Engineer: This site on the tail assembly chaperone mixes greasy aromatic side chains with charged ones, so a binder has to cover the former without stranding the latter.

The target is: MATTRTSKAAAQAEDAAEEAVDEVWLKLQTENHIPPIVIKAPGHDVLTLVEPTKDQIDAWRNAKDVEAGERALFGDQFDLVHEIFDNKPVHIWENFNVMYLKHMFGTTGDDDLKG

The starting minibinder is: MSEEEEKRREARRILRKAAKMAKRMLEKGVVDKAEIKEILDKLKRVIELMGIKSVAIKELLELAEKKLENADDPESLIVVEYMVLKLAEMLERR

Predicted structure:
Amino acid sequence: MATTRTSKAAAQAEDAAEEAVDEVWLKLQTENHIPPIVIKAPGHDVLTLVEPTKDQIDAWRNAKDVEAGERALFGDQFDLVHEIFDNKPVHIWENFNVMYLKHMFGTTGDDDLKG
Amino acid sequence: MSEEEEKRREARRILRKAAKMAKRMLEKGVVDKAEIKEILDKLKRVIELMGIKSVAIKELLELAEKKLENADDPESLIVVEYMVLKLAEMLERR
Repeated sequence: MATTRTSKAAAQAEDAAEEAVDEVWLKLQTENHIPPIVIKAPGHDVLTLVEPTKDQIDAWRNAKDVEAGERALFGDQFDLVHEIFDNKPVHIWENFNVMYLKHMFGTTGDDDLKG
Repeated sequence: MSEEEEKRREARRILRKAAKMAKRMLEKGVVDKAEIKEILDKLKRVIELMGIKSVAIKELLELAEKKLENADDPESLIVVEYMVLKLAEMLERR
């Protein structure tokens, strides 16, 4: 008799622990997810700017000039950013920079400012 | 000298100082909330004196001010520092 029963409490605790681990990783992946910025400028490859990784933020922290910061944030898309925007009217570059910063670094409290 | 010319001269003087402060802070690799606040206040004054109407510049100023209010850690301060550098760059073109 005792050899065929598993404690209901023990089985529930194991299931709860396994489910809690899955929930933590899923929560980390999904909360505050920032989708990529995708720009399809005529005559250019598609520009895709993903949320900076921890390593990119660390490199950005160590940047000593604006170009180094841009290289850290844009990664392998840096050359394409400048190919697209360098020969455009300056207000387009200004609009791009504001959009990027709001998208990547806007906080929940900034939703009122986006209004 | 006209009032508009006086405002423009004052704005350029303030902008030069703010840009120098921002560049120096970046070169040293040190972020300081009080110094960033001082630079932002100077840039806000420049925007007012020059009568800047650019939506992008005004939105960036507002974003930087809001972000700074809640920035106490180095990573958040770096974000605001970068916003300040971009804002100064945009104003220097005017």

Analyst: Every structure here is predicted, and every binding verdict is computed from those structures, not measured.

Engineer: Binder Gly29, in a loop, grazes target Lys64, and Leu60, on helix 3, grazes target Val98 and Leu101. Is Gly29Trp+Leu60Ala an upgrade or a downgrade?

Analyst: A large predicted downgrade, so the starting design remains the parent, the one we build on. No reliable binding mode emerges to show which mutation is responsible.

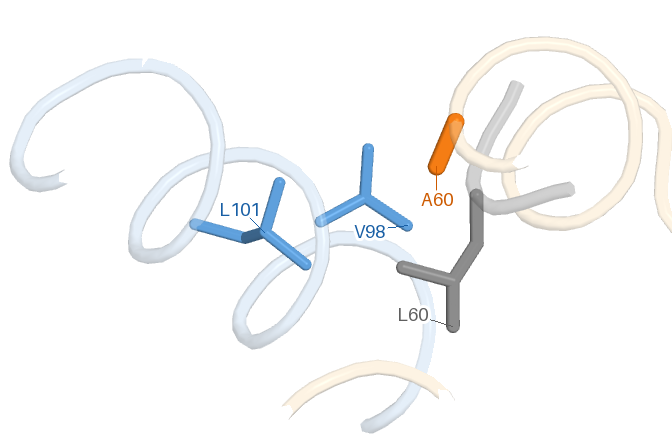
Leu60Ala beside target Val98 and Leu101, with the old side chain gray, the new one orange and target residues blue. The close-ups each come from a single predicted structure, whose polar contacts are dashed; the text counts only contacts that most of the models share.

Engineer: What's Ala56Leu+Leu63Glu+Pro74Ala+Ile78Val likely to do? On helix 3, Ala56 meets target Glu94, and Leu63 target Leu101 and Lys102. On helix 4, Pro74 meets target Arg61, and Ile78 target Trp60 and Arg61.

Analyst: Likely diminish binding sharply, so the parent stays. The binder cannot be placed with confidence, perhaps because both helices have their packing disturbed at once.

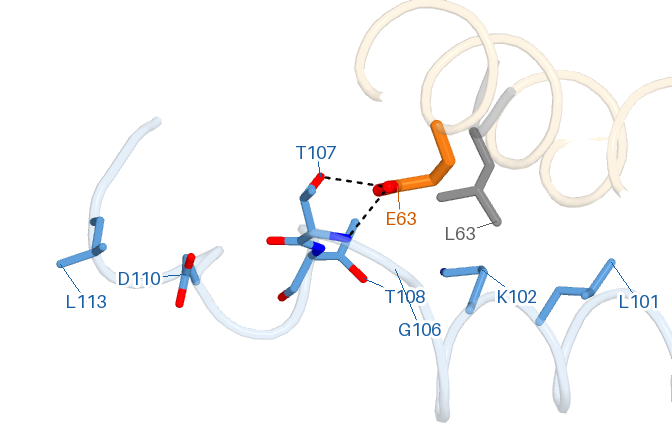
Leu63Glu near target Leu101, Lys102 and Thr107.

Engineer: The binder's last residue, Arg94, forms a salt bridge with target Glu94. How would you describe the impact of Arg94Lys?

Analyst: Negligible, most likely, and arginine stays. Lysine makes the same bridge, so either positive side chain seems to serve.

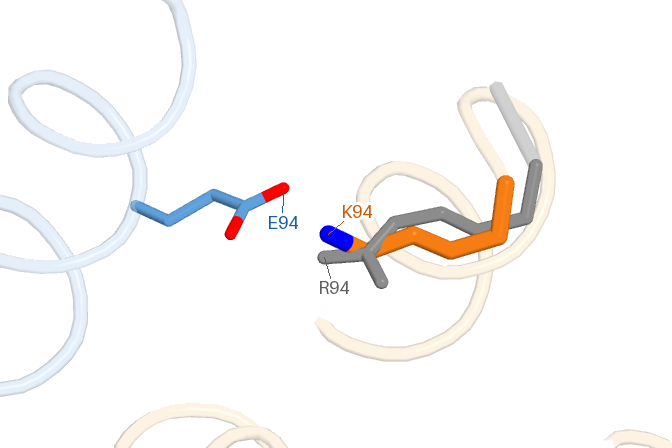
Arg94Lys beside target Glu94.

Engineer: On helix 4, Glu81 has no steady partner and Met90 rests against target Glu94. What does Glu81Asn+Met90Phe do to affinity?

Analyst: It is predicted to reduce it greatly, and neither mutation is kept. A rigid ring may fit poorly where methionine could bend, but there is no dependable complex to confirm that.

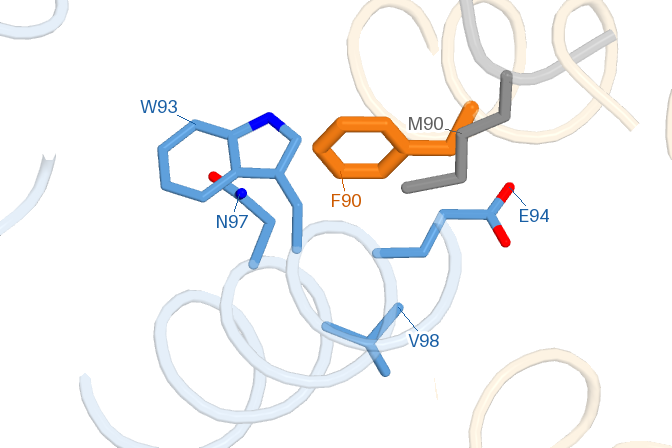
Met90Phe near target Trp93, Glu94, Asn97 and Val98.

Engineer: Binder Ile78 lies against target Trp60 and Arg61. Is the Ile78Phe design a stronger binder than the parent?

Analyst: Yes, stronger as modelled, and it becomes the parent. Phenylalanine touches the same two residues, and its flat ring probably covers the tryptophan and arginine better than a branched chain does.

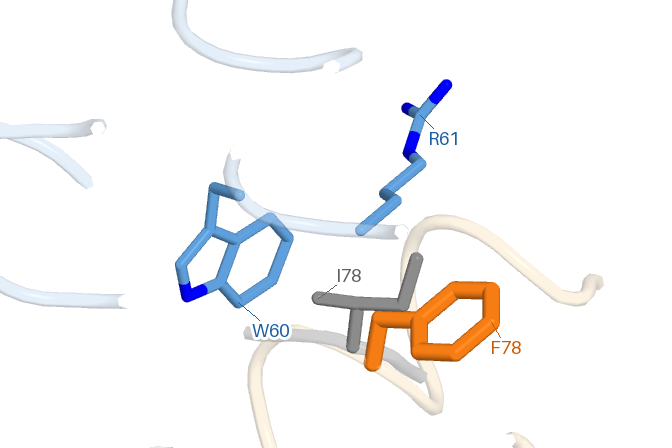
Ile78Phe beside target Trp60 and Arg61.

Engineer: Phe78 now occupies that spot, while Glu75, a turn earlier, leans on target Arg61 and forms a salt bridge with it. Does Glu75Phe+Phe78His give better affinity?

Analyst: Yes, better predicted affinity, and both carry forward. Phe75 reaches target Ile57, Trp60 and Phe105, while His78 keeps the packing and hydrogen-bonds to the backbone of target Trp60. Burying that hydrophobic patch plausibly outweighs the lost bridge, though the two mutations aren't separated.

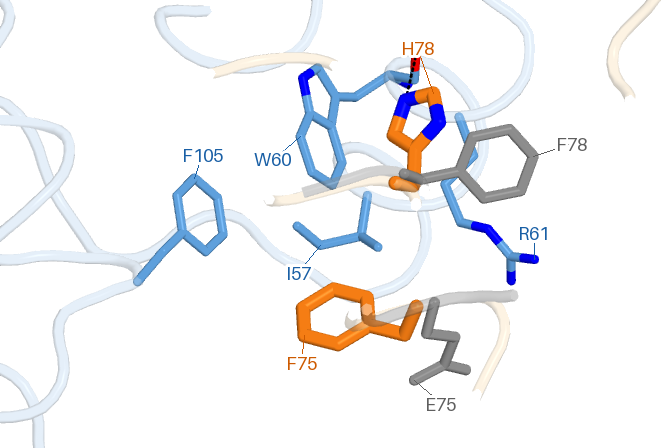
Glu75Phe+Phe78His with target Ile57, Trp60, Arg61 and Phe105.

Engineer: Leu26, on helix 1, contacts target Lys64 and Asp65. On helix 3, Glu59 skims target Val98 and Lys102, Leu63 meets that lysine, and Lys66 has no steady partner. Is Leu26Lys+Glu59Pro+Leu63Tyr+Lys66Tyr an upgrade or a downgrade?

Analyst: A steep computed downgrade, so the parent stands. No trustworthy pose remains. Proline may disrupt helix 3, but any of the mutations could contribute.

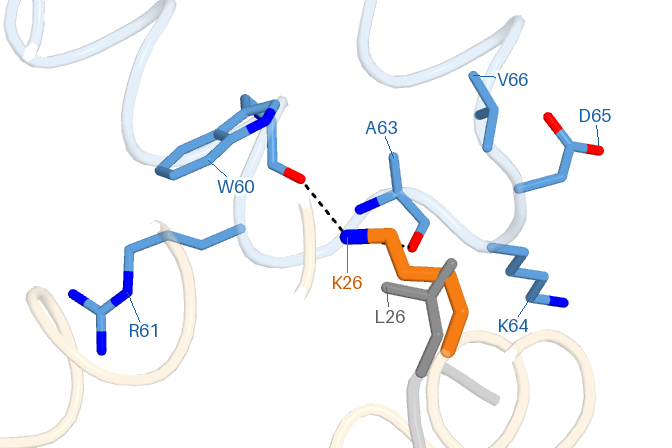
Leu26Lys near target Lys64, Asp65 and Val66.

Engineer: What's His78Ser+Arg94Tyr likely to do? It replaces the ring against target Trp60 and Arg61, and the charge paired with target Glu94.

Analyst: Likely diminish binding, so it is dropped. Ser78 still touches both neighbours and hydrogen-bonds to target Arg61, but Tyr94 only brushes target Glu94. The cost could lie in serine's smaller surface, the missing bridge, or both.

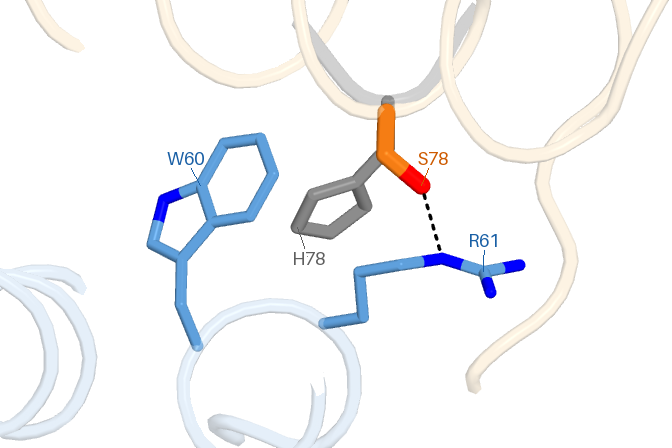
His78Ser beside target Trp60 and Arg61.

Engineer: How would you describe the impact of Leu26Ala+His78Phe+Leu85Met+Met90Leu? Leu26 sits on target Lys64 and Asp65, His78 on target Trp60 and Arg61, and Met90 on target Glu94 and Asn97. Leu85, on helix 4, just reaches target Val66.

Analyst: Positive, most likely, and this is the new parent. Met85 settles against target Asp65 and Val66, Phe78 packs without the hydrogen bond, and Ala26 and Leu90 touch less than their predecessors. Binder Ala56 and Leu60 also gain packing against target Val98, suggesting a better overall seating that no single mutation can claim.

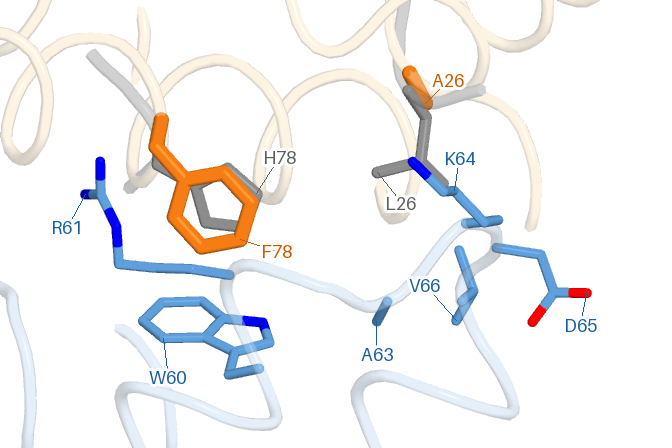
His78Phe+Leu26Ala with target Trp60, Arg61, Lys64 and Asp65.

Engineer: Leu63 contacts target Lys102, and Met83, on helix 4, contacts target Leu101. What does Leu63Phe+Met83Ile do to affinity?

Analyst: It leaves predicted affinity about the same, so the parent stays. Phe63 adds target Leu101 and Gly106, but Ile83 hardly reaches that leucine and the packing on target Val98 loosens. Gains and losses may cancel.

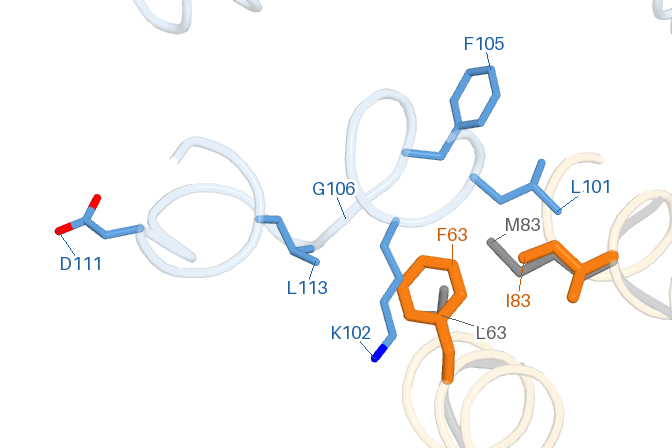
Leu63Phe+Met83Ile near target Leu101, Lys102 and Gly106.

Engineer: Glu81 still lacks a steady partner, and Arg93, at the end of helix 4, touches target Val90. Is Glu81Arg+Arg93Tyr a stronger binder than the parent?

Analyst: Yes, far stronger in the prediction, and both are kept. Arg81 hydrogen-bonds to the backbone of target Arg61, and Tyr93 covers target Val90 and Trp93. Together they may secure the helix at two widely spaced points, though their shares are unknown.

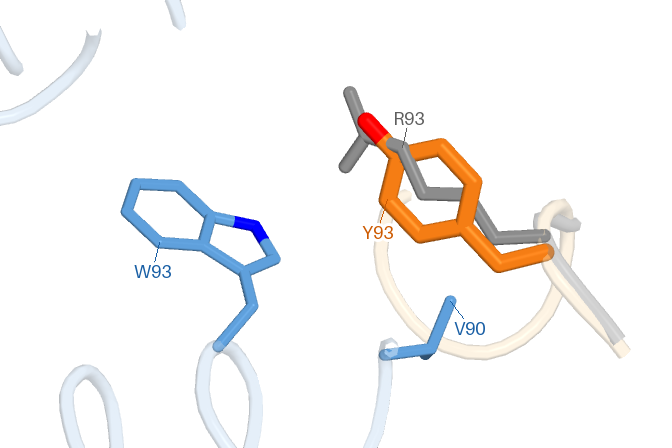
Arg93Tyr beside target Val90 and Trp93.

Engineer: Does Lys23Asp+Phe78Gln+Arg81Glu+Leu90Trp give better affinity? Lys23, on helix 1, skims target Lys64 and Asp65. Phe78 covers target Trp60 and Arg61, Arg81 makes that backbone bond, and Leu90 meets target Glu94.

Analyst: No, much poorer expected affinity, so the parent holds. Asp23 and Glu81 have no steady contacts. Gln78 retains packing and bonds to the backbone of target Ile57, and Trp90 spreads onto target Asn97 and Val98. Those additions apparently don't compensate for losing the ring at 78 or the Arg81 bond, and tryptophan's bulk may itself be costly.

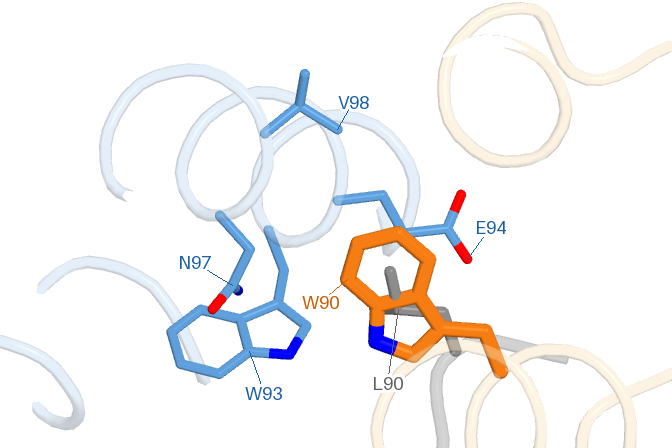
Leu90Trp near target Trp93, Glu94, Asn97 and Val98.

Engineer: Ala26 rests on target Lys64, and Ala56 on target Glu94. Is Ala26Lys+Ala56Ser an upgrade or a downgrade?

Analyst: A modelled downgrade, so both alanines stay. Lys26 hydrogen-bonds to the backbone of target Ala63, and Ser56 to target Asn95. However, binder Arg81 loses its backbone bond and Phe75 leaves target Phe105, so the new contacts may come at the expense of better ones.

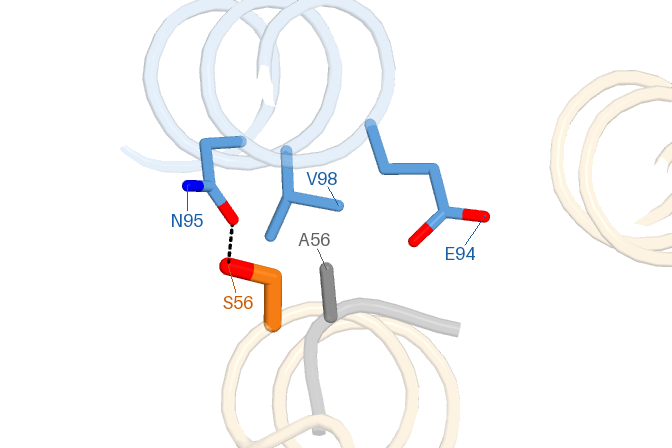
Ala56Ser near target Glu94, Asn95 and Val98.

Engineer: Lys86, on helix 4, pairs with target Glu70, hydrogen-bonds to target Asn97 and touches target Leu101. Arg94 pairs with target Glu94. What's Lys86Met+Arg94Tyr likely to do?

Analyst: Likely nothing much, and the parent is retained. Met86 lies against target Val66 and Asn97, and Tyr94 hydrogen-bonds to target Glu94. Both salt bridges seem replaceable here, perhaps because pairing charges barely repays the cost of stripping away their water.

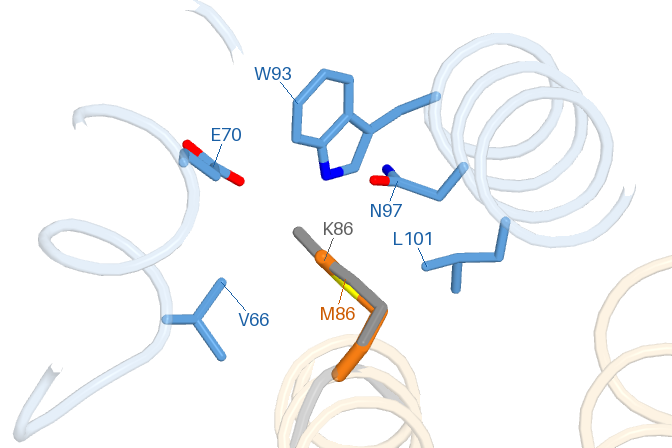
Lys86Met near target Val66, Glu70, Asn97 and Leu101.

Engineer: Leu60 lightly touches target Val98 and Leu101, and Lys66 now forms a salt bridge with target Asp112. How would you describe the impact of Leu60Thr+Lys66Leu?

Analyst: Negative, most likely, so neither is kept. Thr60 stays in marginal contact, and Leu66 merely brushes target Thr107 and Gly109. The lost bridge may matter, as may threonine's poorer fit in a helix.

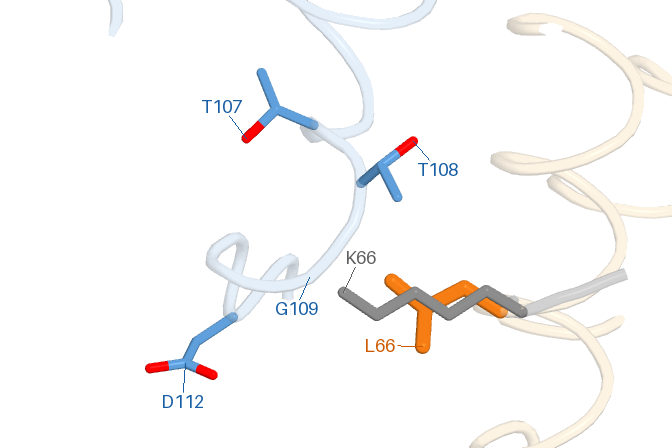
Lys66Leu near target Thr107, Gly109 and Asp112.

Engineer: Lys23 skims target Lys64 and Asp65, and Leu63 leans on target Lys102. Does Lys23Arg+Leu63Glu give better affinity than the parent has?

Analyst: No, about equal computed affinity, so the parent stays. Arg23 only grazes target Lys64. Glu63 keeps the contact with target Lys102 and hydrogen-bonds to target Thr107, suggesting this position can accommodate a polar side chain.

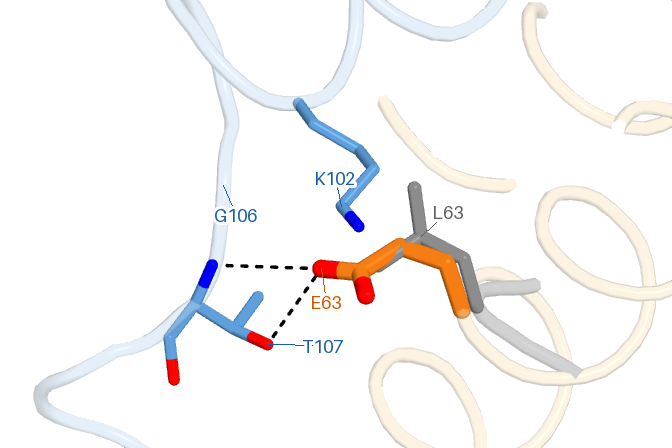
Leu63Glu with target Lys102, Gly106 and Thr107.

Engineer: Which design comes out best overall?

Analyst: The one carrying Leu26Ala+Glu75Phe+Ile78Phe+Glu81Arg+Leu85Met+Met90Leu+Arg93Tyr. It is predicted to bind far better than the start, with a confidently modelled interface.

Its sequence is: MSEEEEKRREARRILRKAAKMAKRMAEKGVVDKAEIKEILDKLKRVIELMGIKSVAIKELLELAEKKLENADDPFSLFVVRYMVMKLAELLEYR

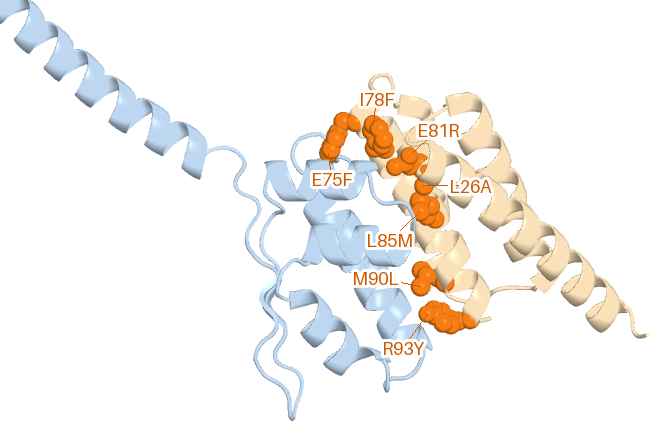
The whole final complex, with the target pale blue, the binder pale orange and side chains that differ from the start as orange spheres.

Engineer: So what does this target want from a binder?

Analyst: The predictions favor an interface carried by aromatic rings along helix 4: Phe75 on target Trp60 and Phe105, Phe78 on target Trp60 and Arg61, and Tyr93 on target Val90 and Trp93. The binder's unchanged Val79 and Tyr82 fill out the hydrophobic centre, Met85 covers target Val66, and Arg81 donates a hydrogen bond to the target's backbone. Only the gain from Phe78 is shown in isolation.

Away from that helix, they favor keeping alanine at binder positions 26 and 56, along with Leu60 and Lys66, while 63, 86 and 94 look more tolerant. Changes to avoid, each seen only in combination, include serine or glutamine at 78, a return to glutamate at 81, a bulky aromatic at 90 and proline within helix 3. New hydrogen bonds are not favored when they come at the cost of established contacts.